# One strand, one helix, two tryptophans: mutating a minibinder for a bacterial synthase

Let us begin with a tryptophan. It sits at one end of a long strand on the target's surface, and a second tryptophan waits near the other end. Between them run greasy residues, with lysines scattered among them. The target is the C-terminal domain of a bacterial beta-ketoacyl-[acyl-carrier-protein] synthase III, an enzyme family that starts fatty acid chains.

Everything that follows, structures and outcomes alike, was computed; nobody has measured any of it at the bench.

The target sequence: MPFVRTMGDASLRVLEKAGLTKGDVDYLIPHQANIRIIDSARKRLGLPKDKVIVNLDKYGNTSSASVGIALDEAVKSGKIKKGNNIVLVAFGAGLTWAAMVLKWIKG

The starting binder, 79 residues: QREFIIYIEGESAGGSFSARVRIRVKNDREDRRVLRALDRLLQAFLESNGDEFREALRELERRAERSPGSLEFFNAFLR

Backbone model:
Amino acid sequence: MPFVRTMGDASLRVLEKAGLTKGDVDYLIPHQANIRIIDSARKRLGLPKDKVIVNLDKYGNTSSASVGIALDEAVKSGKIKKGNNIVLVAFGAGLTWAAMVLKWIKG
Amino acid sequence: QREFIIYIEGESAGGSFSARVRIRVKNDREDRRVLRALDRLLQAFLESNGDEFREALRELERRAERSPGSLEFFNAFLR
């Protein structure tokens, strides 16, 4: 991936690292992003809205706890299953970004 | 009990990093600790907070299984 400019770019970059394509993505968890950025990343990955997992903490006060709680609840409710690929992505100022692919292989 | 393979990649003006980690989570409490550590890692990287980045990374390393291809870090961020 030459230049990463968006959450979508970052997501595709980490998927390539994992040997996966956007078609392999089961869920997207954006980190501290507004709704426009989230929707753009979702569309870039070809995901319907119900595959985007966000904690609706309206004040955005703690992203770590928010993401962890959201993922844990999705697993406990049976939404996320063994074999699913979950993308966690964050994008900051100055084209700083980080992304993860969590491949759930057991449980 | 859950098990994950986690691929991580990040880039900033100061450097980049990538990793592949296999983590086994024993119970629900451990789930939240791993997921929180992942969020801490992302946040620390975005804020260029090297101390917090290393702390979050150590937390993940403590839970990583020792197996072929389990952990590999390349970054200038940790200099």

The two tryptophans are the target's W97 and W104. The binder laid its first strand beside theirs, and backbone hydrogen bonds joined binder residues E3, I5, Y7, E9 and E11 to the target strand. The binder's first helix covered the neighboring surface: L35 met the target helix carrying G68 and L71, while L42, F45 and L46 reached toward W97. Each design below was compared with the parent sequence, meaning the best one so far.

## L46V/R33E

L46, late in the binder's first helix, covered the target's A90, F91, T96 and W97. R33, earlier in that helix, had no steady target contact. With both mutations, the design came out behind in the prediction, and the parent sequence stayed. V46 was left only loosely near A90, F91 and the loop residues H31 and Q32; E33 still touched nothing steadily. Valine's smaller size may explain the thinner contact, but the two mutations share the loss.

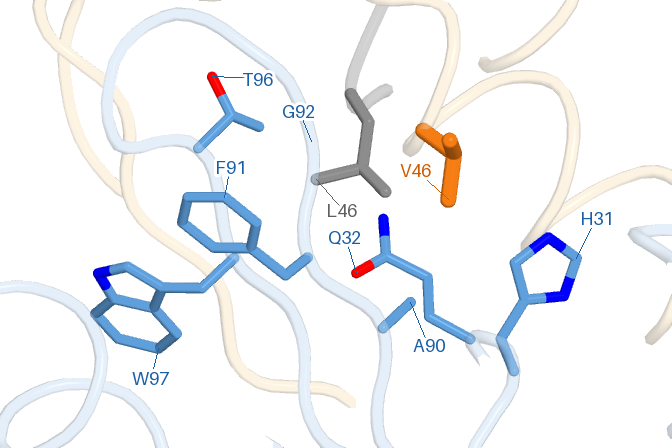
L46V in close-up, with the old side chain gray, the new one orange, and the target's H31, Q32, A90, F91, G92, T96 and W97 blue. The close-ups each come from a single predicted structure, whose polar contacts are dashed; the discussion ignores those that don't recur across predictions.

## R2Q/F4L

Both residues sit at the start of the binder's first strand. R2 lay against the target's V75 and W104, and F4 also met W104. This design was inferior by the score, so the parent sequence was kept. Q2 now touched K106 instead, while L4 still reached W104. Leucine has no aromatic ring to offer a tryptophan, which may have cost something, though the contacts cannot separate it from R2Q.

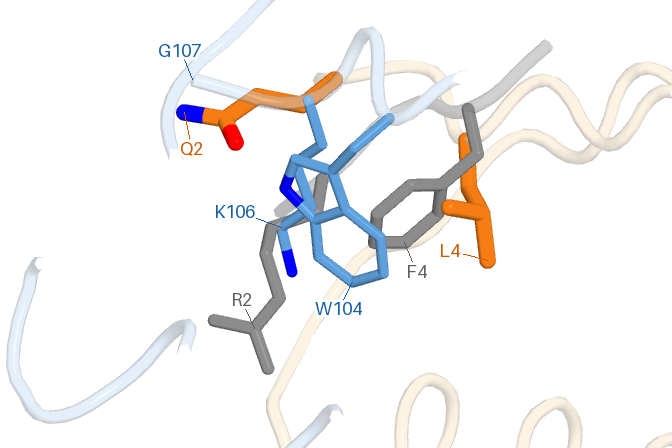
R2Q/F4L, with the old binder laid onto the new pose, beside the target's W104, K106 and G107.

## R2W/E3W/R32W

Here three tryptophans went in at once. R2 touched V75 and W104; E3 made backbone hydrogen bonds with I105 and K106; R32, on the helix, had no steady contact. In the prediction the design came out behind, and the parent sequence was retained. W2 met W104 and K106, W3 kept only its backbone bond with I105, and W32 found no steady partner. The contacts do not settle which mutation did the harm; added aromatic bulk, at least, brought no predicted benefit.

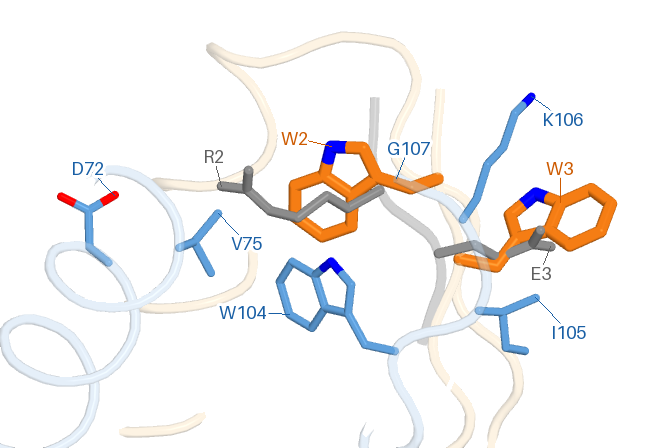
R2W and E3W in close-up, near the target's D72, V75, W104, I105, K106 and G107.

## I5E/Y7I/E9A

These three alternate along the binder's first strand. I5 paired with K103 through its backbone and covered I105. Y7 touched K17 and A18 and paired with V101. E9 formed a salt bridge with R13, touched W97 and paired with A99. The score placed this design behind the parent sequence, which was not replaced. E5 kept its contacts, but I7 and A9 lost their backbone bonds, and A9 had no charge to offer R13. Looser strand pairing is a plausible cause, with the three mutations entangled.

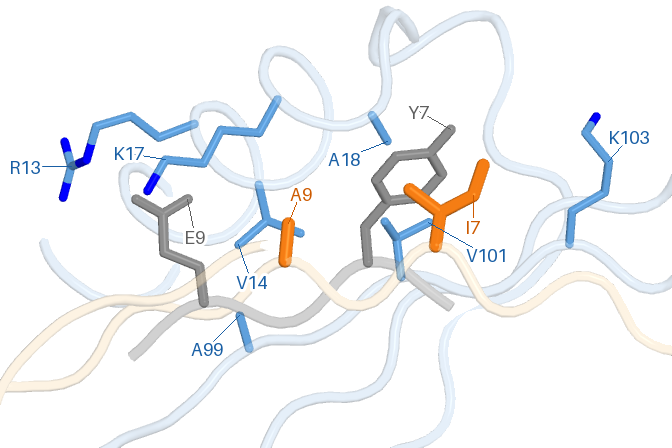
Y7I and E9A in close-up, with the target's R13, V14, K17, A18, A99, V101 and K103.

## Y7L/G10R/R40M

Y7 again contacted K17 and A18 and paired with V101. G10, further along the strand, was only loosely near W97 and A98, and R40 on the helix touched nothing steadily. This one was far inferior by the score; the parent sequence held its place. The model could not settle on a trustworthy arrangement of the complex, so there are no new contacts to interpret, and no single mutation can be blamed.

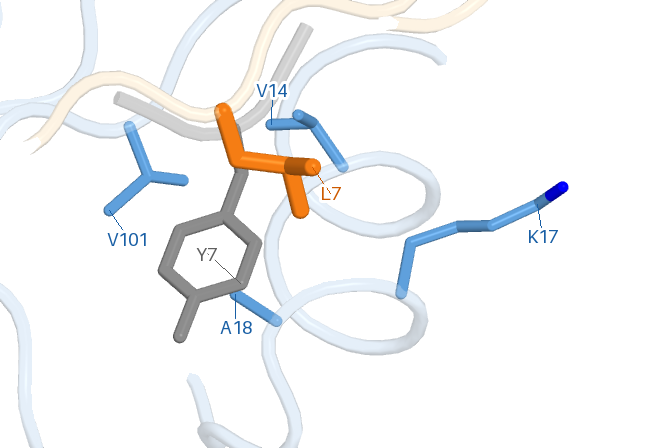
Y7L in close-up, with the target's V14, K17, A18 and V101.

## E3L

Now a single mutation. E3 paired through its backbone with I105 and K106 and also lay against both. The score left this design about level with the parent sequence, which was therefore kept. L3 sat only loosely beside K103 and I105, without steady backbone bonds. Leucine's greasy side chain suits I105, which may have balanced the weaker pairing.

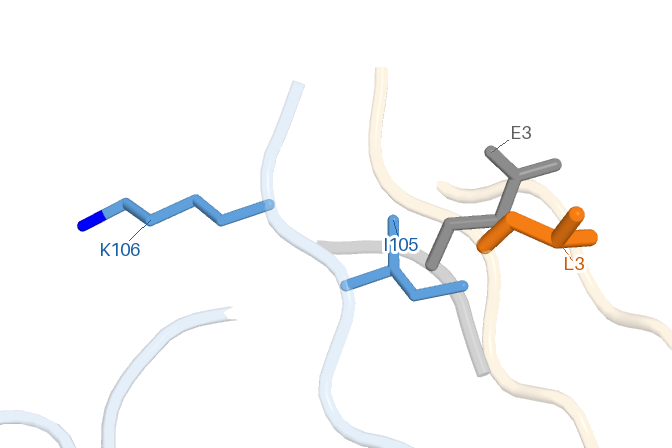
E3L in close-up, with the target's I105 and K106.

## L46T

Back to L46, which covered A90, F91, T96 and W97. Replacing it with threonine gave a design that came out behind in the prediction, leaving the parent sequence in place. T46 still touched A90 and F91 but no longer T96 or W97. As the only mutation, it owns the result: a smaller, more polar side chain probably suits this greasy patch less well.

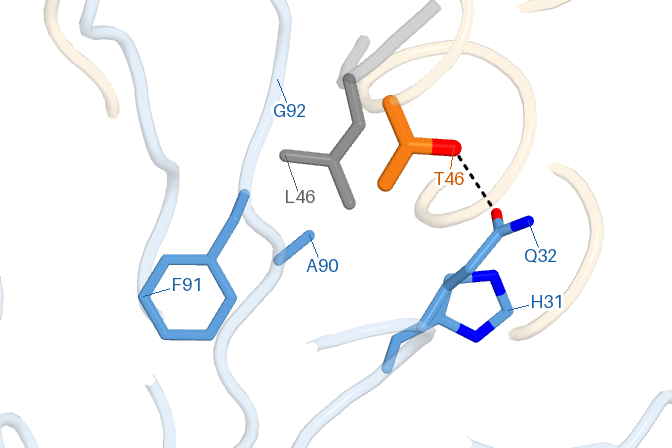
L46T, with the old binder laid onto the new pose, beside the target's H31, Q32, A90, F91 and G92.

## L35F

L35, on the binder's first helix, lay against G68 and L71 on a target helix. The phenylalanine design came out far ahead in the prediction and became the new parent sequence. F35 held G68 and L71 and extended to D72 and V75. Nearby, binder D39 gained a side-chain hydrogen bond to the backbone of G68. The larger aromatic side chain probably covers more of the helix, and here no other mutation clouds the reading.

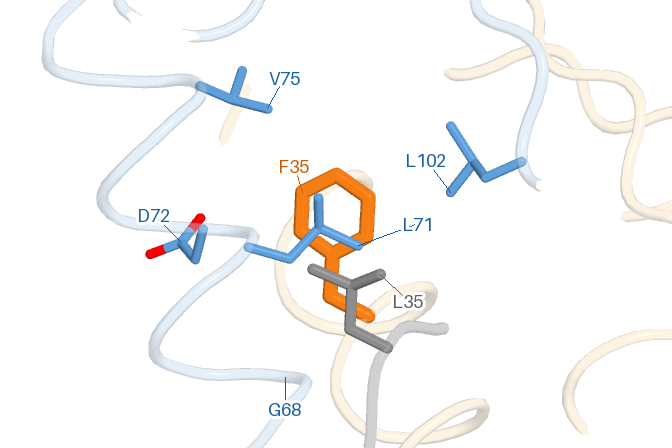
L35F in close-up, with the target's G68, L71, D72, V75 and L102.

## I6Y/F45M

I6, on the binder's strand, touched L102. F45, on its helix, covered T96, W97 and A98. Together the mutations made a design far inferior by the score, and the parent sequence with F35 stayed. Y6 turned up against K103, and M45 kept only A98. The strand pairing also changed, with E3 losing its backbone bond with I105. Losing an aromatic ring beside W97 may have hurt, but I6Y could be equally responsible.

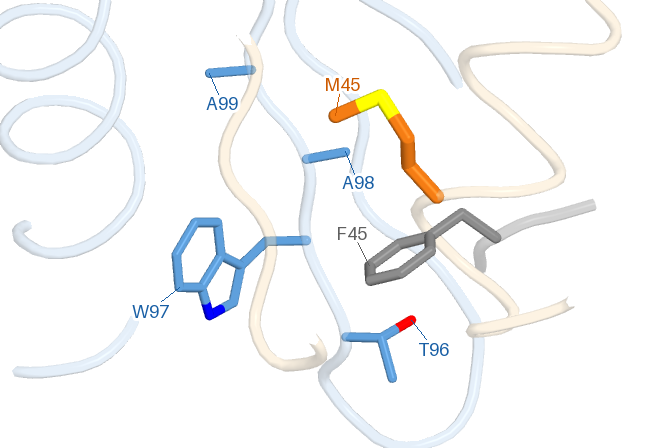
F45M in close-up, with the target's T96, W97, A98 and A99.

## I5K/L41R

I5 paired with K103 and covered I105; L41, on the helix, lay against M100. Two positive charges replaced these greasy side chains, and the design fell far behind in the prediction. The parent sequence did not change. K5 kept its backbone bond but lost I105, while R41 lost M100 altogether. A lysine near the target's K103 sets like charges close together, and arginine is a poor match for greasy M100; either could have contributed.

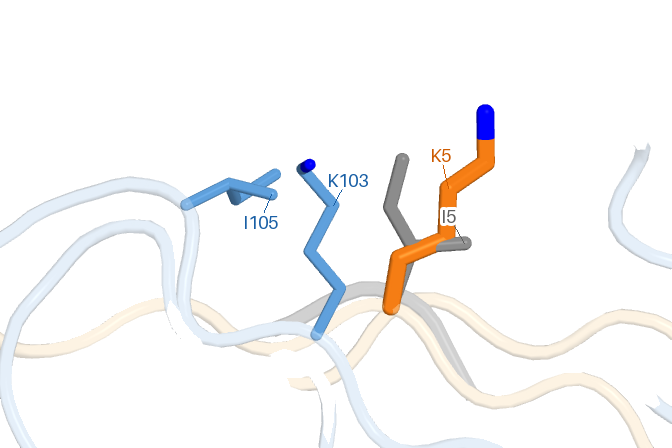
I5K in close-up, with the target's K103 and I105.

## E9A/D31Q

E9 now made salt bridges with both R13 and K17, touched W97 and paired with A99. D31, on the helix, sat loosely near V75. Despite what E9 had to give up, this design was superior by the score and became the new parent sequence. A9 kept W97, K17 and the backbone bond, while Q31 formed a hydrogen bond with D72. Swapping an acid for a neutral side chain near the target's acidic D72 may have helped, but E9A was never tested apart from it here.

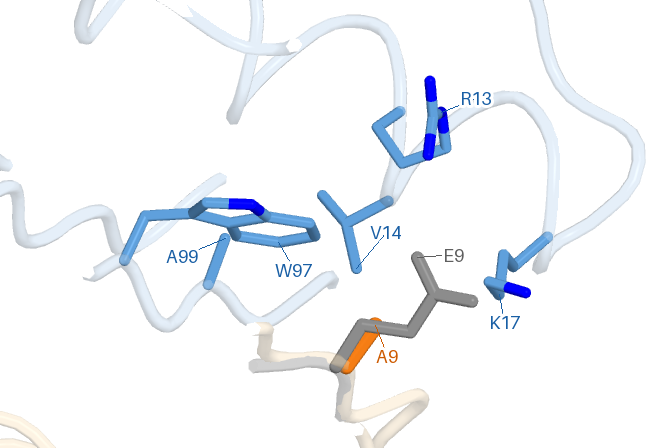
E9A in close-up, with the target's R13, V14, K17, W97 and A99.

## L38I

L38, in the middle of the binder's helix, lay against M100. Isoleucine made no real difference to the score, and the parent sequence was kept. I38 still touched M100 and added L88. The two side chains are similar in size and equally greasy, which fits an even result.

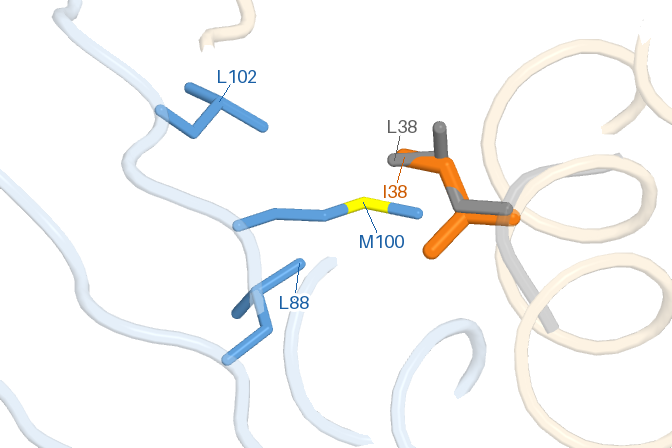
L38I in close-up, with the target's L88, M100 and L102.

## Q1S/R22Y/D39L

Q1 hovered near K106 and G107, and R22, on the binder's second strand, near I105. D39 did more: its side chain bonded with S66 and with the backbones of V67 and G68. All three mutations together left the design roughly even with the parent sequence, which remained in use. S1 stayed loosely placed, Y22 settled on I105, and L39 covered V67, G68 and L88. Greasy contact may have made up for the lost hydrogen bonds.

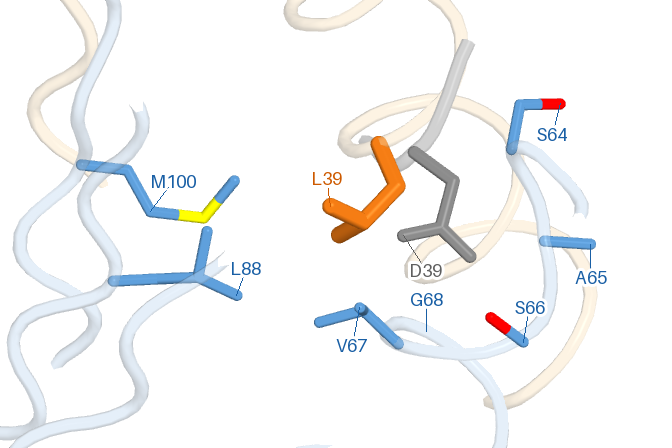
D39L in close-up, with the target's S64, A65, S66, V67, G68, L88 and M100.

## E3L/I5E/L41I

E3 paired with I105 and K106, I5 paired with K103 and covered I105, and L41 touched M100. The design carrying all three mutations came out ahead in the prediction and was taken forward as the new parent sequence. Every one of those backbone bonds survived, and I41 stayed on M100. E5 gave up I105, but its negative charge may suit the lysine-rich edge around K103. That is an inference, and the gain belongs to the set.

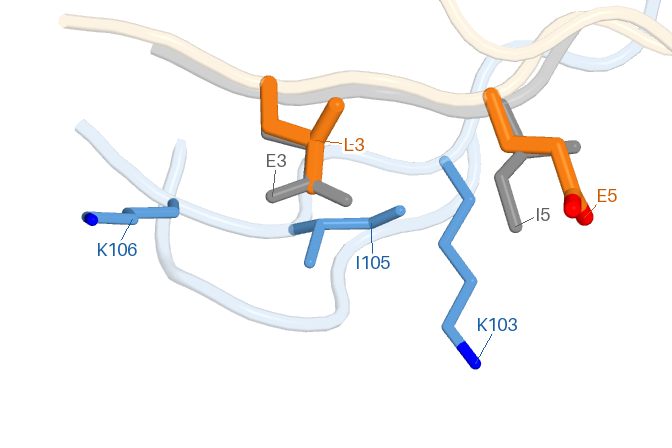
E3L and I5E in close-up, with the target's K103, I105 and K106.

## F4Y/Y7I

F4 touched L102 and W104; Y7 touched K17 and A18 and paired with V101. By the score this design was inferior, and the parent sequence stayed. Yet Y4 and I7 kept all of those contacts. Elsewhere, binder R20 lost a hydrogen bond to the backbone of A18, and L46 lost G92. These small changes do not clearly explain the result.

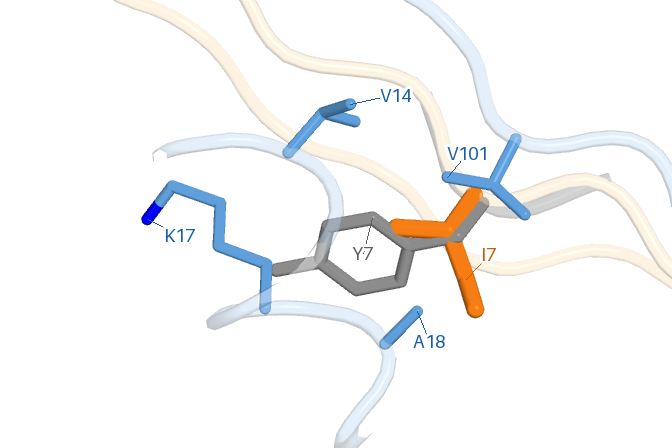
Y7I in close-up, with the target's V14, K17, A18 and V101.

## L3W/F35L/D39Y

L3 paired with I105 and K106. F35 covered G68, L71, D72 and V75. D39 touched A65 and bonded through its side chain to the backbone of V67. The design landed far behind in the prediction, so the parent sequence was untouched. W3 kept its pairing, L35 shrank back to L71 alone, and Y39 turned toward H31, S63 and S64. Losing the larger aromatic surface at position 35 is a likely contributor, though not an isolated one.

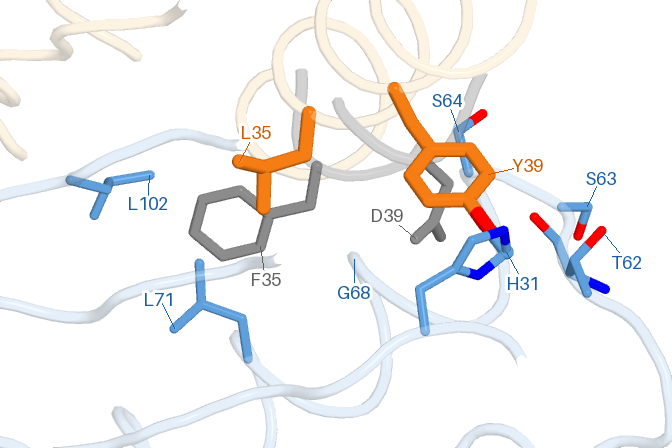
F35L and D39Y in close-up, with the target's H31, T62, S63, S64, G68, L71 and L102.

## R2E/A9P/L46P

R2 touched W104 and G107, A9 met W97 and paired with A99, and L46 covered the patch from A90 to G92 along with T96 and W97. This design was far inferior by the score, and the parent sequence was kept. E2 still touched W104, P9 lost its backbone bond with A99, and P46 held only T96. Proline lacks the backbone hydrogen that strand pairing uses, so A9P probably hurt; the other two remain suspects.

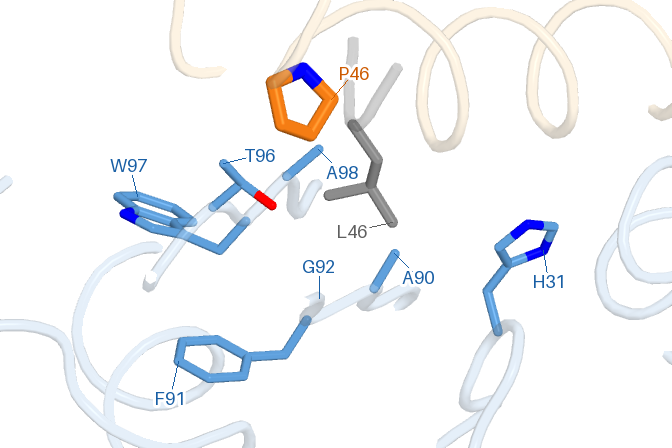
L46P in close-up, with the target's H31, A90, F91, G92, T96, W97 and A98.

## L46V

Finally valine returned at position 46, this time alone. L46 covered A90, F91, G92, T96 and W97. The score barely distinguished this design from the parent sequence, which therefore stood. V46 lost only G92 from that group, although E11's salt bridge with R13 and Q43's hydrogen bond to H31 also disappeared. Valine is smaller but still greasy, which fits a near tie.

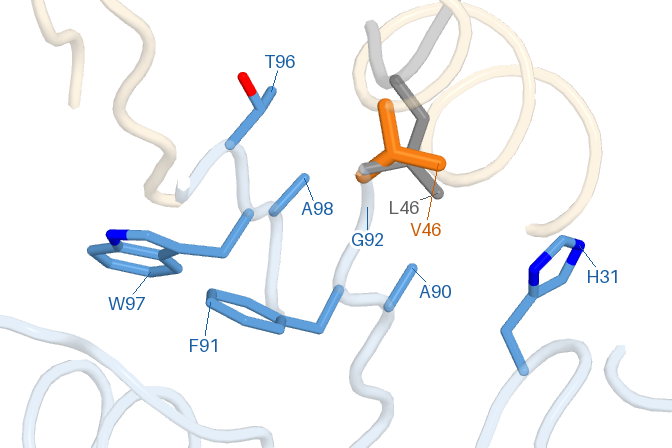
L46V in close-up, with the target's H31, A90, F91, G92, T96, W97 and A98.

## The sequence that came through

The overall best was the parent sequence carrying L35F, E9A/D31Q and E3L/I5E/L41I. It finished far ahead of the starting binder in the prediction, with a confidently modelled interface.

The final binder sequence: QRLFEIYIAGESAGGSFSARVRIRVKNDREQRRVFRALDRILQAFLESNGDEFREALRELERRAERSPGSLEFFNAFLR

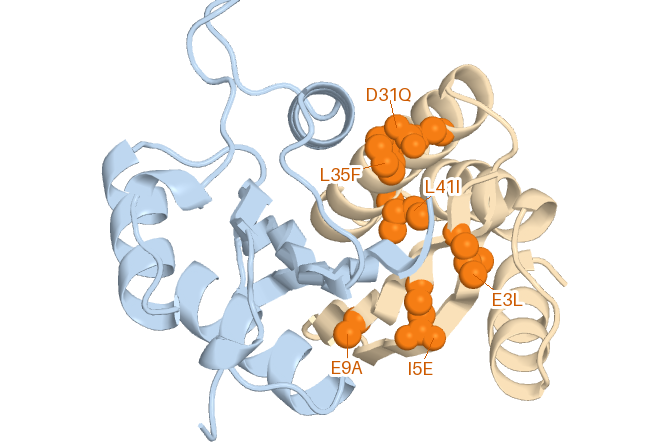
The whole final complex, with the target pale blue, the binder pale orange, and the side chains that differ from the start shown as orange spheres.

## What this target wants from a binder

The clearest lesson is at position 35. The predictions favor a large aromatic side chain there, lying across the target's G68, L71, D72 and V75.

Next comes position 46, facing A90, F91, T96 and W97. It wants a greasy side chain: leucine served well and valine alone was about as good, but threonine was predicted to be worse. Position 38 accepted leucine or isoleucine over M100. Position 41 also faces M100, and isoleucine sat in a winning set while arginine sat in a losing one.

Along the binder's first strand, the predictions favor keeping the backbone pairing from position 3 to position 11. Proline at position 9 is best avoided. Leucine is acceptable at position 3, whereas tryptophan appeared only in losing sets. At position 5, glutamate was part of one gain and one loss, and lysine part of a large loss beside K103. Alanine at position 9 had the same mixed record as glutamate at 5, so both depend on their company.

Some residues are best left alone for now. Every design that changed R2, F4, Y7 or F45 came out behind, but always with other mutations present, so that is caution rather than proof. Position 39 tolerated aspartate or leucine, while tyrosine appeared only in a large loss. Near D72, a neutral glutamine at position 31 looks reasonable, though its own share of the gain is unknown.

In short, the predictions favor a well-paired strand beside W97 and W104, a greasy helix face above M100, and an aromatic side chain on the neighboring target helix.